# Substitutions in a helical minibinder against CoA pyrophosphatase

The surface covered by the binder lay where a leucine-rich helix near the target's N-terminus met a stretch of β-sheet, forming a hydrophobic patch with a polar rim. The target was a CoA pyrophosphatase from Gammaproteobacteria, and the binder was a 63-residue design with two helices. All structures and binding outcomes described here were computed, not measured.

Target sequence: MDKATFLTRFLLSASLPQLDPSETIKTHRKAAVLIGLVERRHGLNVIFTERARHLRHHPGQISFPGGKYERFDKNLQQTAIRETNEEIGIKPDHINIIGELAPLKTVTGFEIFPYVAFIDQRFTLNVDLQEVSTVFEAPFTHFLDRSNSYKQPISDNKTRRFTHCIPYQNHLIWGATAQIIKNLQAMLYQG

Starting binder: MTLKEALKKRMKLLEMLVKLVDDPDGSKKEFRKILKKFNKAAKIVRKLEIELMFGRKGGNNDN

The two are predicted to dock like this:
């Protein structure tokens, strides 16, 4: 899938206006993530980070660049851009946000706002090794193929729940990141 | 404005956006400007679609 095809499908994807009653849940914990798409010879790649393994929470987890909203952020789009620059060094002028996905509420109490962006292929990395151990690109078409994902039960203290799991090379993408990917996949199949 | 006219306007704006992303030297500032116009046109298309599907007498938010 190339940049023009993605843009066309993404912008024309059918969506009925829906008021989600859960949007009225009061929360102070907002985060933004950047689904960064870079055009390569063989099509679009998506950028992921691997969380540094010494961190207390979720060591080694695969996620999109992003982080917590701070009061000095003008808006959540700026949160996504700022965190991407801080974590992996991609400059804001190389980031072109083209739209957003519906927010995702996590079990950790955060509301995650995903932004879809094209990244200028001339970008450079400057990775913050205190937060990120690895940055990698994966073919976006890997995430369009429904056969590349499965569901896995996860246990908690009260109820059984499931996570989507998306293996890629030696990585396992799961949890909120996998759910955002599945939501984007579903949106593009509607278009 | 008719739905046909609104769809045509939205498609023209989309074609402009596609040209800008295909141009290696395409302006991000111009892209954002046209994207804003596209989103406004898409909202108008959606409004007209709802009116045709659920009736014109229903008003903005009662269908």
């Amino acid at each position: 899938m190339d940049k023009a095809t993605f843009l066309t499908r993404f912008l024309l994807s059918a969506s009925l206006p829906q008021l989600d009653p859960s949007e009225t849940i009061k929360t102070h914990r907002k985060a933004a993530v950047l689904i960064g798409l870079v055009e390569r010879r063989h099509g679009l790649n998506v950028i992921f980070t691997e969380r540094a393994r010494h961190l207390r929470h979720h060591p080694g987890q695969i996620s999109f660049p992003g982080g917590k909203y701070e009061r000095f952020d003008k808006n959540l789009q700026q949160t996504a851009i700022r965190e991407t620059n801080e974590e992996i060094g991609i400059k804001p002028d190389h980031i072109n946000i083209i739209g957003e996905l519906a927010p995702l509420k996590t079990v950790t109490g955060f509301e995650i706002f995903p932004y879809v962006a094209f990244i200028d292929q001339r970008f450079t990395l400057n990775v913050d090794l205190q937060e990120v151990s690895t940055v990698f690109e994966a073919p976006f078409t890997h995430f369009l193929d429904r056969s590349n994902s499965y569901k896995q039960p996860i246990s908690d203290n009260k109820t059984r729940r499931f996570t989507h799991c998306i293996p890629y090379q030696n990585h396992l993408i799961w949890g909120a990141t996998a759910q955002i990917i599945k939501n984007l996949q579903a949106m593009l199949y509607q278009g | 404005m008719t739905l046909k006219e609104a769809l045509k306007k939205r498609m023209k704006l989309l074609e402009m956006l596609v040209k800008l992303v295909d141009d290696p030297d395409g302006s991000k500032k111009e892209f954002r400007k046209i994207l804003k116009k596209f989103n406004k046109a898409a909202k108008i298309v959606r409004k007209l679609e709802i009116e045709l599907m659920f009736g014109r007498k229903g008003g903005n938010n009662d269908n």

On binder helix 1, Leu14 lay against target Thr8, Leu11 and Leu12, and Val21 against target Lys3, Leu7 and Phe118. From helix 2, Phe31, Leu35 and Phe38 together covered target Leu7, Leu11, Asn96 and Ile98. Binder Lys28 and Arg46 reached the edges of the site.

Each variant was built on and compared with the incumbent, the best design up to that point. Substitutions always refer to the binder.

## L17W + L35W

What L17W + L35W did to predicted binding was weaken it greatly, and the starting design stayed. Binder Leu35 had rested on target Leu11 and Ile98, while Leu17 only grazed target Leu7 and Leu11. The variant could not be placed reliably. Two bulky indoles may have crowded the space between the helices and the patch.

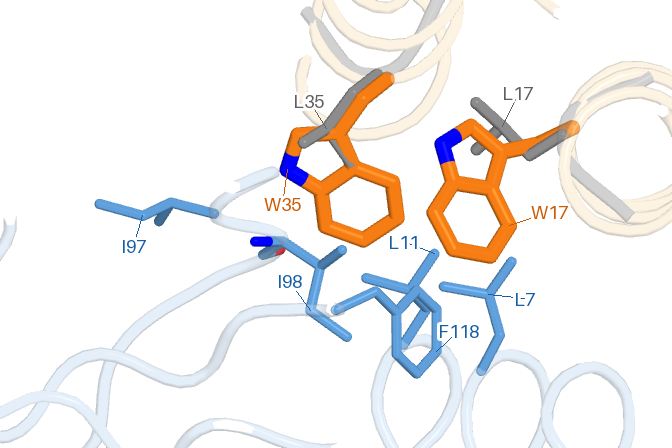
L17W + L35W laid onto the earlier pose near target Leu7, Leu11 and Ile98, with old side chains gray, new ones orange and target residues blue. These views use one predicted model apiece and draw its polar contacts as dashes; the text follows the consensus of the predictions, so the two can differ.

## F31N + L35I + R46N

Grafting F31N + L35I + R46N onto the incumbent loosened its modelled grip severely. Binder Phe31 had covered target Leu7, Asn96 and Ile98, with Leu35 alongside, and Arg46 had leaned on target Leu16 and Pro17. No dependable pose emerged. A small amide seems a poor replacement for a ring on this greasy surface, although the three effects could not be separated.

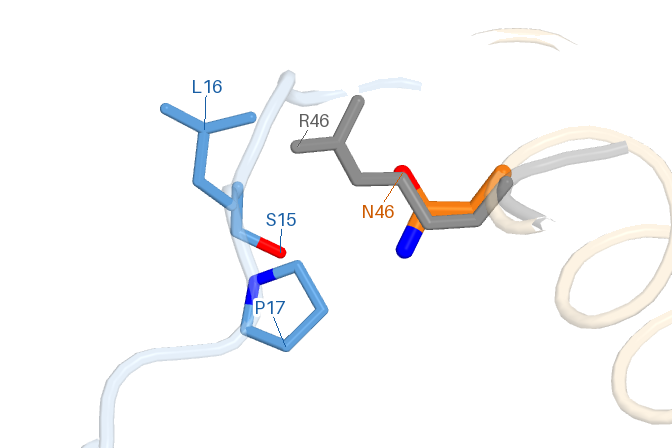
R46N laid onto the earlier pose beside target Ser15, Leu16 and Pro17.

## R10W + K28A + R46Y

Per the model, R10W + K28A + R46Y probably lowered affinity. Binder Lys28 had hydrogen-bonded to the backbone of target Pro92, Asp93 and Ile95, which an alanine side chain cannot do. The aromatics replaced one arginine that brushed target Leu12 and another that met target Leu16 and Pro17. With the variant's placement uncertain, the cause remained open.

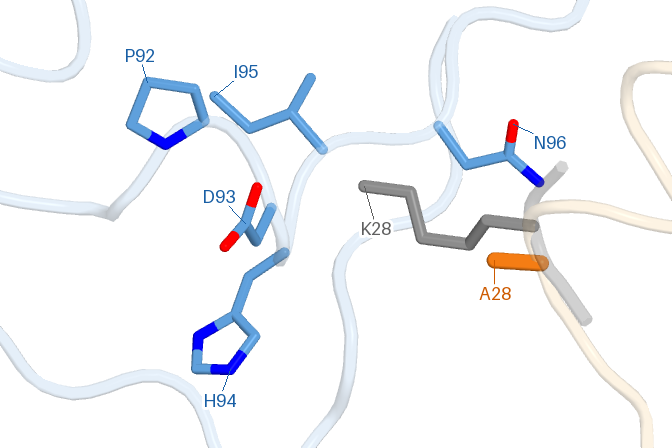
K28A beside the target segment from Pro92 to Asn96.

## L35F + F38L + R46W

Once L35F + F38L + R46W was introduced, the design became a far weaker binder in the prediction. Binder Leu35 and Phe38 had both contacted target Leu11, while Arg46 lay on the nearby target loop. No convincing complex was found. Exchanging leucine and phenylalanine preserved their combined hydrophobicity, so shape may have mattered, though the tryptophan could also have been responsible.

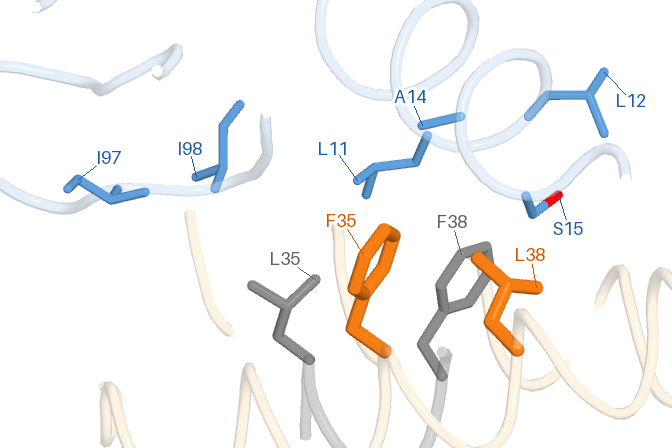
L35F + F38L near target Leu11, Leu12 and Ile98.

## L14Y + K28R

The computed affinity conferred by L14Y + K28R trailed the incumbent's by a wide margin. Binder Leu14 had nestled among target Thr8, Leu11 and Leu12, and Lys28 had bonded to the target backbone. The new contacts could not be determined. Arginine kept the charge with a different geometry, while tyrosine may have fitted poorly in a site that suited leucine.

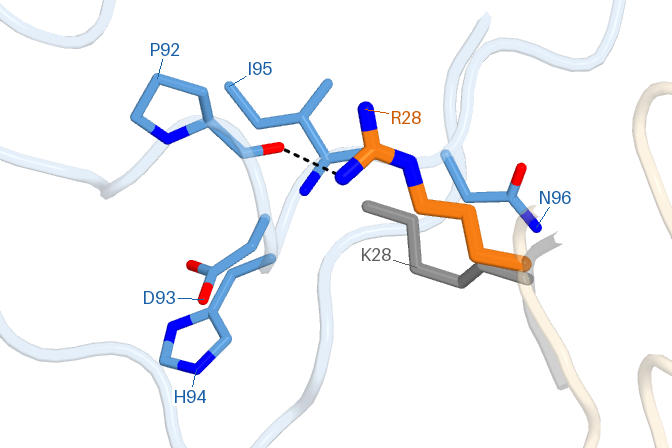
K28R near target Pro92, Asp93, Ile95 and Asn96.

## L17A + F38I

The predicted effect of L17A + F38I was to weaken binding. Binder Leu17 had made only glancing contact with target Leu7 and Leu11, whereas Phe38 sat against that same Leu11. The variant had no well-defined pose. Both replacements were smaller and plausibly thinned the hydrophobic face.

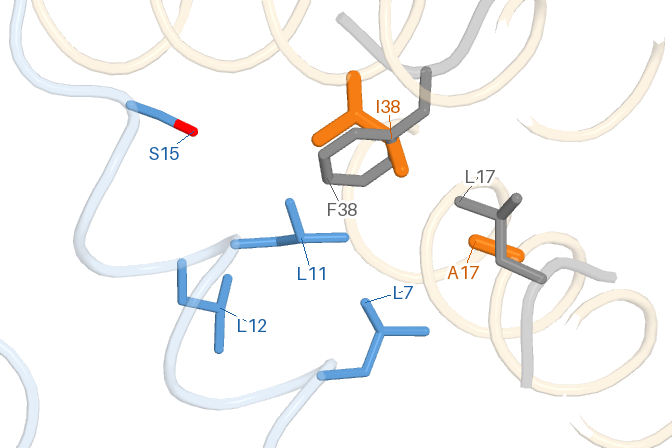
L17A + F38I near target Leu7, Leu11, Leu12 and Ser15.

## V21Q + R46I

Adding V21Q + R46I to the incumbent greatly loosened its predicted hold. Binder Val21 had fitted against target Lys3, Leu7 and Phe118, and Arg46 against target Leu16 and Pro17. No reliable arrangement replaced those contacts. Burying a polar amide beside leucine and phenylalanine could have been costly, though its effect was not isolated.

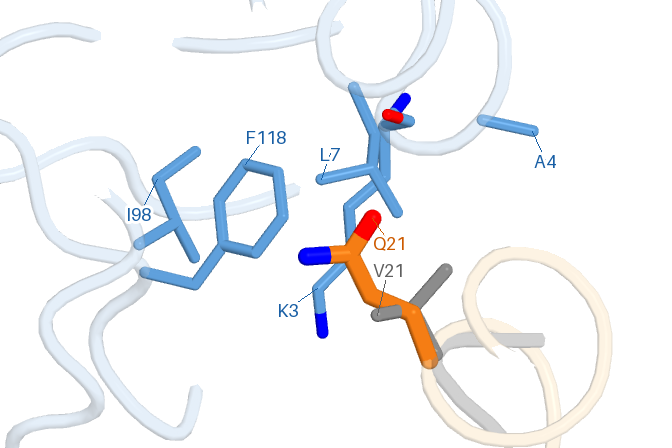
V21Q laid onto the earlier pose among target Lys3, Leu7 and Phe118.

## V21E + P24W

According to the model, V21E + P24W probably reduced affinity sharply, so the starting design remained the incumbent. Binder Pro24, in the loop between the helices, had only skimmed target Arg122. The variant's position was unresolved. Glutamate may have been hard to accommodate where valine had met target Leu7 and Phe118, even with target Lys3 nearby, and losing proline may have altered the turn.

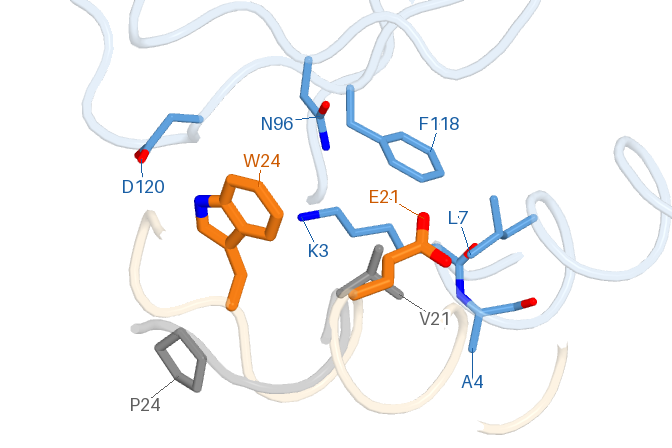
V21E + P24W laid onto the earlier pose near target Lys3, Leu7, Phe118 and Asp120.

## L13F + N60K + N61Y

With L13F + N60K + N61Y in place, the binder was predicted to be neither tighter nor weaker, and the changes were not kept. Position 13 on helix 1 and positions 60 and 61 in the tail had no persistent target contact before or after, consistent with the neutral result.

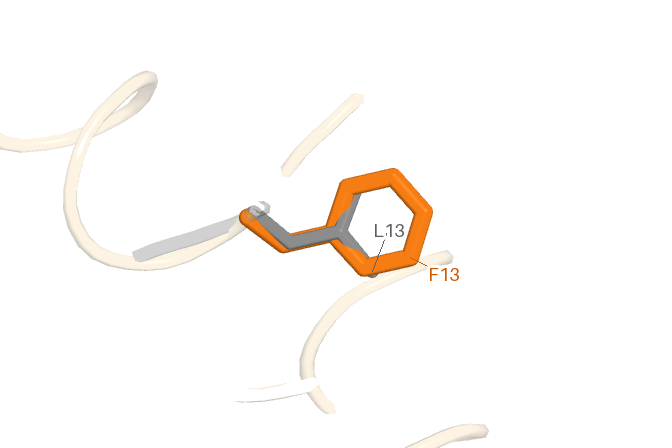
L13F, with no target residue close enough to be drawn.

## K9R + R32Q

The predicted affinity conferred by K9R + R32Q far exceeded that of the starting design, and this variant became the incumbent. On helix 2, Arg32 had scarcely reached target Asn96. Gln32 hydrogen-bonded both to that residue and to the backbone of target Ile97.

A glutamine amide can donate and accept hydrogen bonds, which suits an asparagine and the exposed backbone of a strand. Binder position 9 stayed clear of the target as either lysine or arginine. Gln32 was therefore the likelier source of the gain, although it was not tested alone.

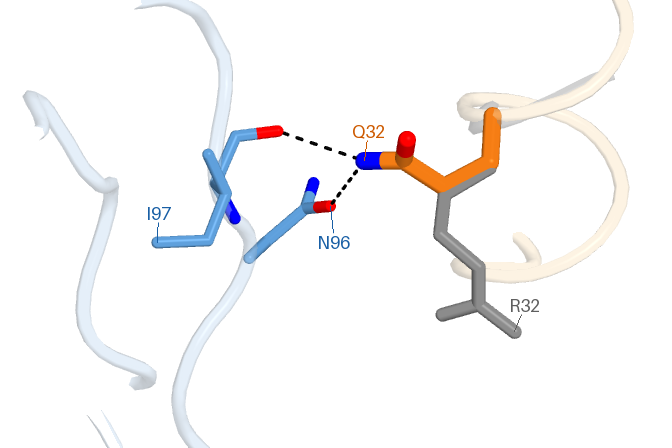
R32Q beside target Asn96 and Ile97.

## R10M + L14Y + F38S

What R10M + L14Y + F38S did to modelled binding was weaken it drastically. Binder Met10 lost the arginine's contact with target Leu12, and both Ser38 and the unchanged Leu35 lost touch with target Leu11. Tyr14 kept the contacts with these target leucines and hydrogen-bonded to the Leu11 backbone, but no longer met target Thr8. The new bond apparently could not compensate for the lost packing.

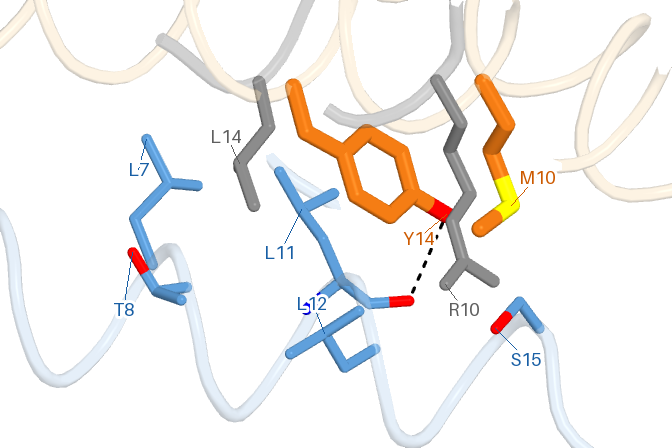
R10M + L14Y near target Thr8, Leu11 and Leu12.

## I44V + K47D

Grafting I44V + K47D onto the incumbent left its computed grip about the same, and the pair was set aside. Neither helix 2 position engaged the target steadily in either design, which may explain why even a charge reversal was tolerated.

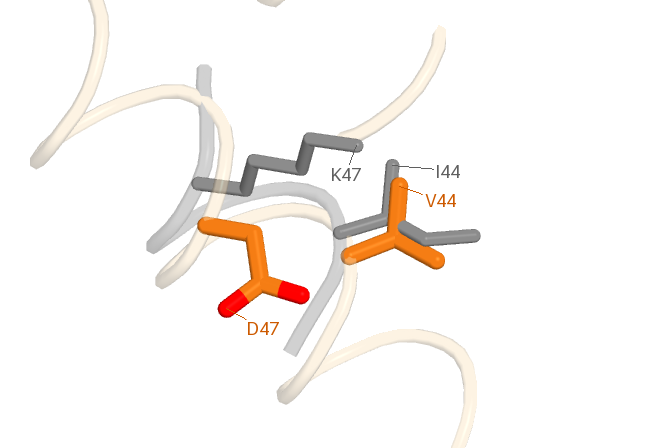
I44V + K47D, with no target residue near enough to be shown.

## L14M + V21L + F38Y

Per the model, L14M + V21L + F38Y probably lowered affinity. Binder Met14 and Leu21 kept the partners of their predecessors, and Tyr38 stayed on target Leu11 while adding a hydrogen bond to its backbone. Elsewhere, binder Arg10 lost contact with target Leu12. These contacts did not clearly explain the decline; the larger side chains may have fitted less closely.

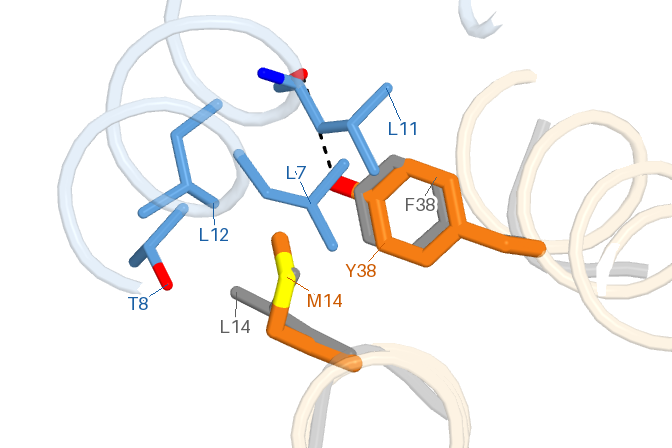
L14M + F38Y against target Leu7, Thr8, Leu11 and Leu12.

## L14M + V21S + F31V

Once L14M + V21S + F31V was introduced, the design was expected to bind far more weakly. It also adopted a different pose. Binder Met14 now lay among target Tyr150, Gln152, Cys165, Pro167 and Leu172, Ser21 met target Trp174, and Val31 had no steady partner. Shrinking two side chains that had covered target Leu7 may have left too little to hold the original site.

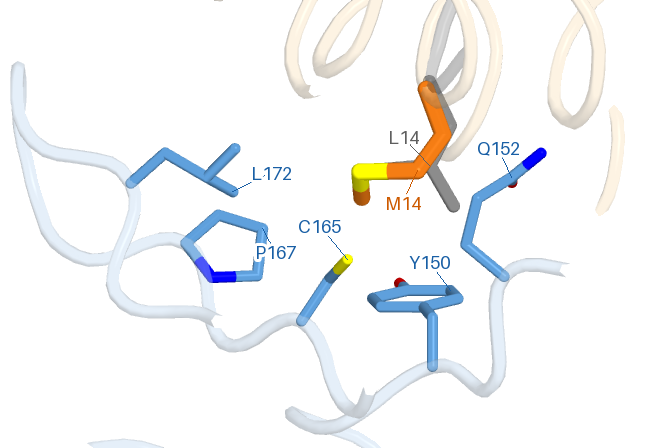
L14M, with the old binder laid onto the new pose, near target Tyr150, Gln152, Cys165, Pro167 and Leu172.

## L13F + E49M

The modelled affinity with L13F + E49M roughly equalled that of the incumbent, which was retained. Binder position 13 again stayed off the target. Met49 reached target Pro17, where Glu49 had made no lasting contact, but this peripheral packing seemed to add little.

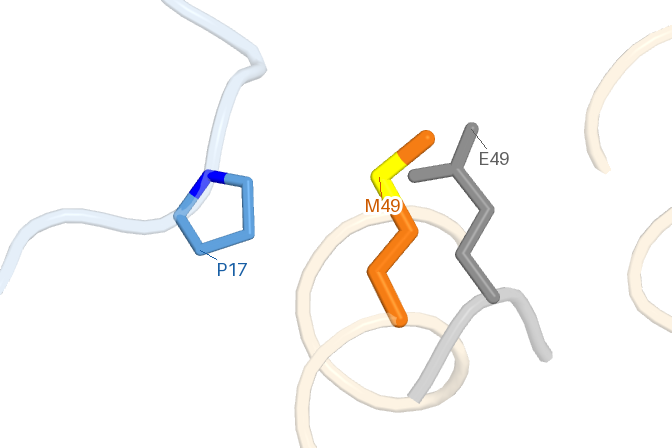
E49M beside target Pro17.

## L20M + E49M

The computed effect of L20M + E49M was to leave binding much as it was, and neither substitution was carried forward. Binder position 20 had no steady target contact before or after, and Met49 again met target Pro17. Binder Arg10 shifted from target Leu12 to Ser15, while Arg46 gained contact with that serine and a hydrogen bond to the backbone of target Ala14. Extra contacts along this edge brought no evident benefit.

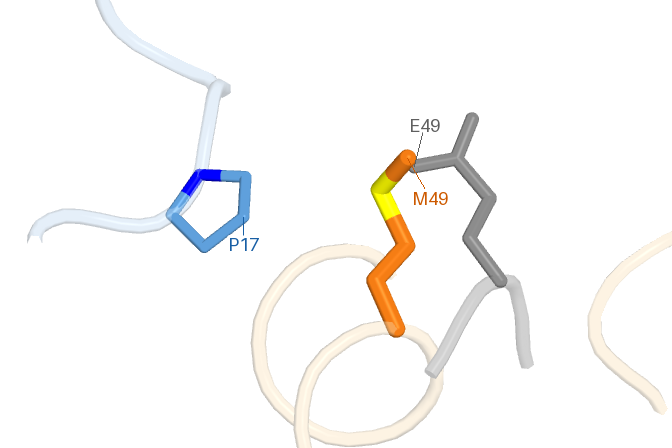
E49M next to target Pro17.

## M11N + D22K + K28M

Grafting M11N + D22K + K28M onto the incumbent improved its predicted grip, and all three joined K9R + R32Q in the new incumbent. Binder Lys28 had contacted target Asn96 and hydrogen-bonded to the backbone of target Pro92 and Ile95. Met28 gave up those bonds and lay against target Asp93 and Asn96. Binder Lys22 settled on target Ala4, which the aspartate had only brushed, and position 11 remained out of contact.

Lysine pays a price for shedding water at an interface, so neutral packing at position 28 may have served as well as its hydrogen bonds. The gain could also have come from the closer contact at position 22, and no variant separated the three changes.

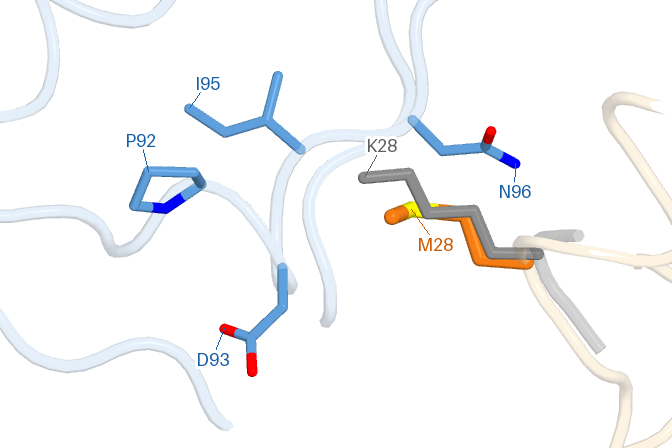
K28M near target Pro92, Asp93, Ile95 and Asn96.

## V18E + V21G + Q32L

By the model's estimate, V18E + V21G + Q32L probably cut affinity steeply, and the incumbent stood. Binder Val18 had lightly touched target Ala4, Leu7 and Thr8, next to the site filled by Val21. No trustworthy pose was obtained. Glycine removed the side chain that met target Phe118, leucine could not reproduce the glutamine's bonds to target Asn96 and Ile97, and glutamate brought charge to the patch. Any of these could have contributed.

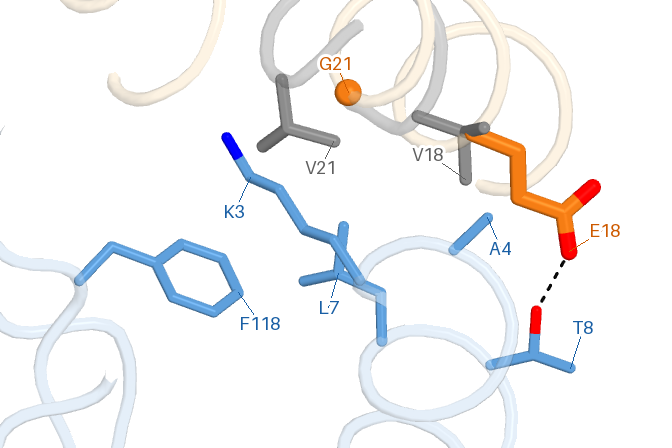
V18E + V21G near target Lys3, Ala4, Leu7, Thr8 and Phe118.

## K9R + M11N + D22K + K28M + R32Q together

The best design overall carried these five substitutions. It was predicted to bind far better than the starting design, with a confidently modelled interface.

Final binder: MTLKEALKRRNKLLEMLVKLVKDPDGSMKEFQKILKKFNKAAKIVRKLEIELMFGRKGGNNDN

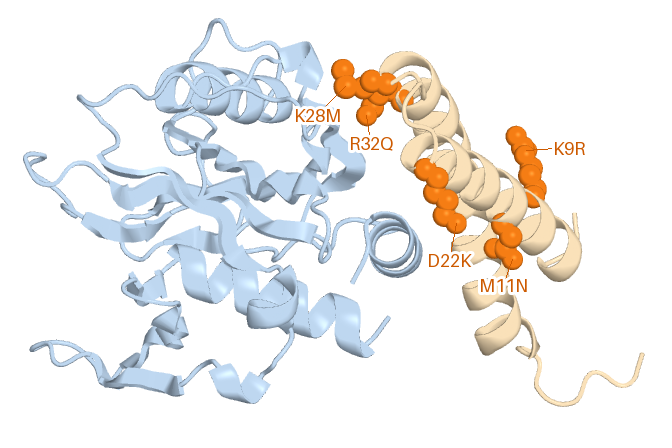
The whole final complex, with the target pale blue, the binder pale orange and the side chains that differ from the start as orange spheres.

## What this target wants from a binder

The predictions favored a closely fitted hydrophobic face over target Leu7, Leu11, Leu12, Ile98 and Phe118. Binder helix 1 supplied leucine at 14 and a compact valine at 21, and helix 2 supplied phenylalanines at 31 and 38 with leucine at 35 between them. Every variant that altered one of these five fared worse, although each carried several substitutions, so their individual weights remained uncertain.

At the polar rim, the favored design used glutamine at binder position 32 to hydrogen-bond with target Asn96 and the Ile97 backbone. Long, flexible side chains completed the border: binder Met28 on target Asp93 and Asn96, Lys22 on target Ala4, and Arg10 on target Leu12.

The predictions argued against putting polar, charged, much smaller or bulkier residues into the hydrophobic face, and even a set of conservative replacements there lost ground. Variants that hydrogen-bonded to the backbone of target Leu11 through tyrosine also fell behind. Reaching toward target Pro17, or changing only residues away from the interface, left predicted affinity about where it was.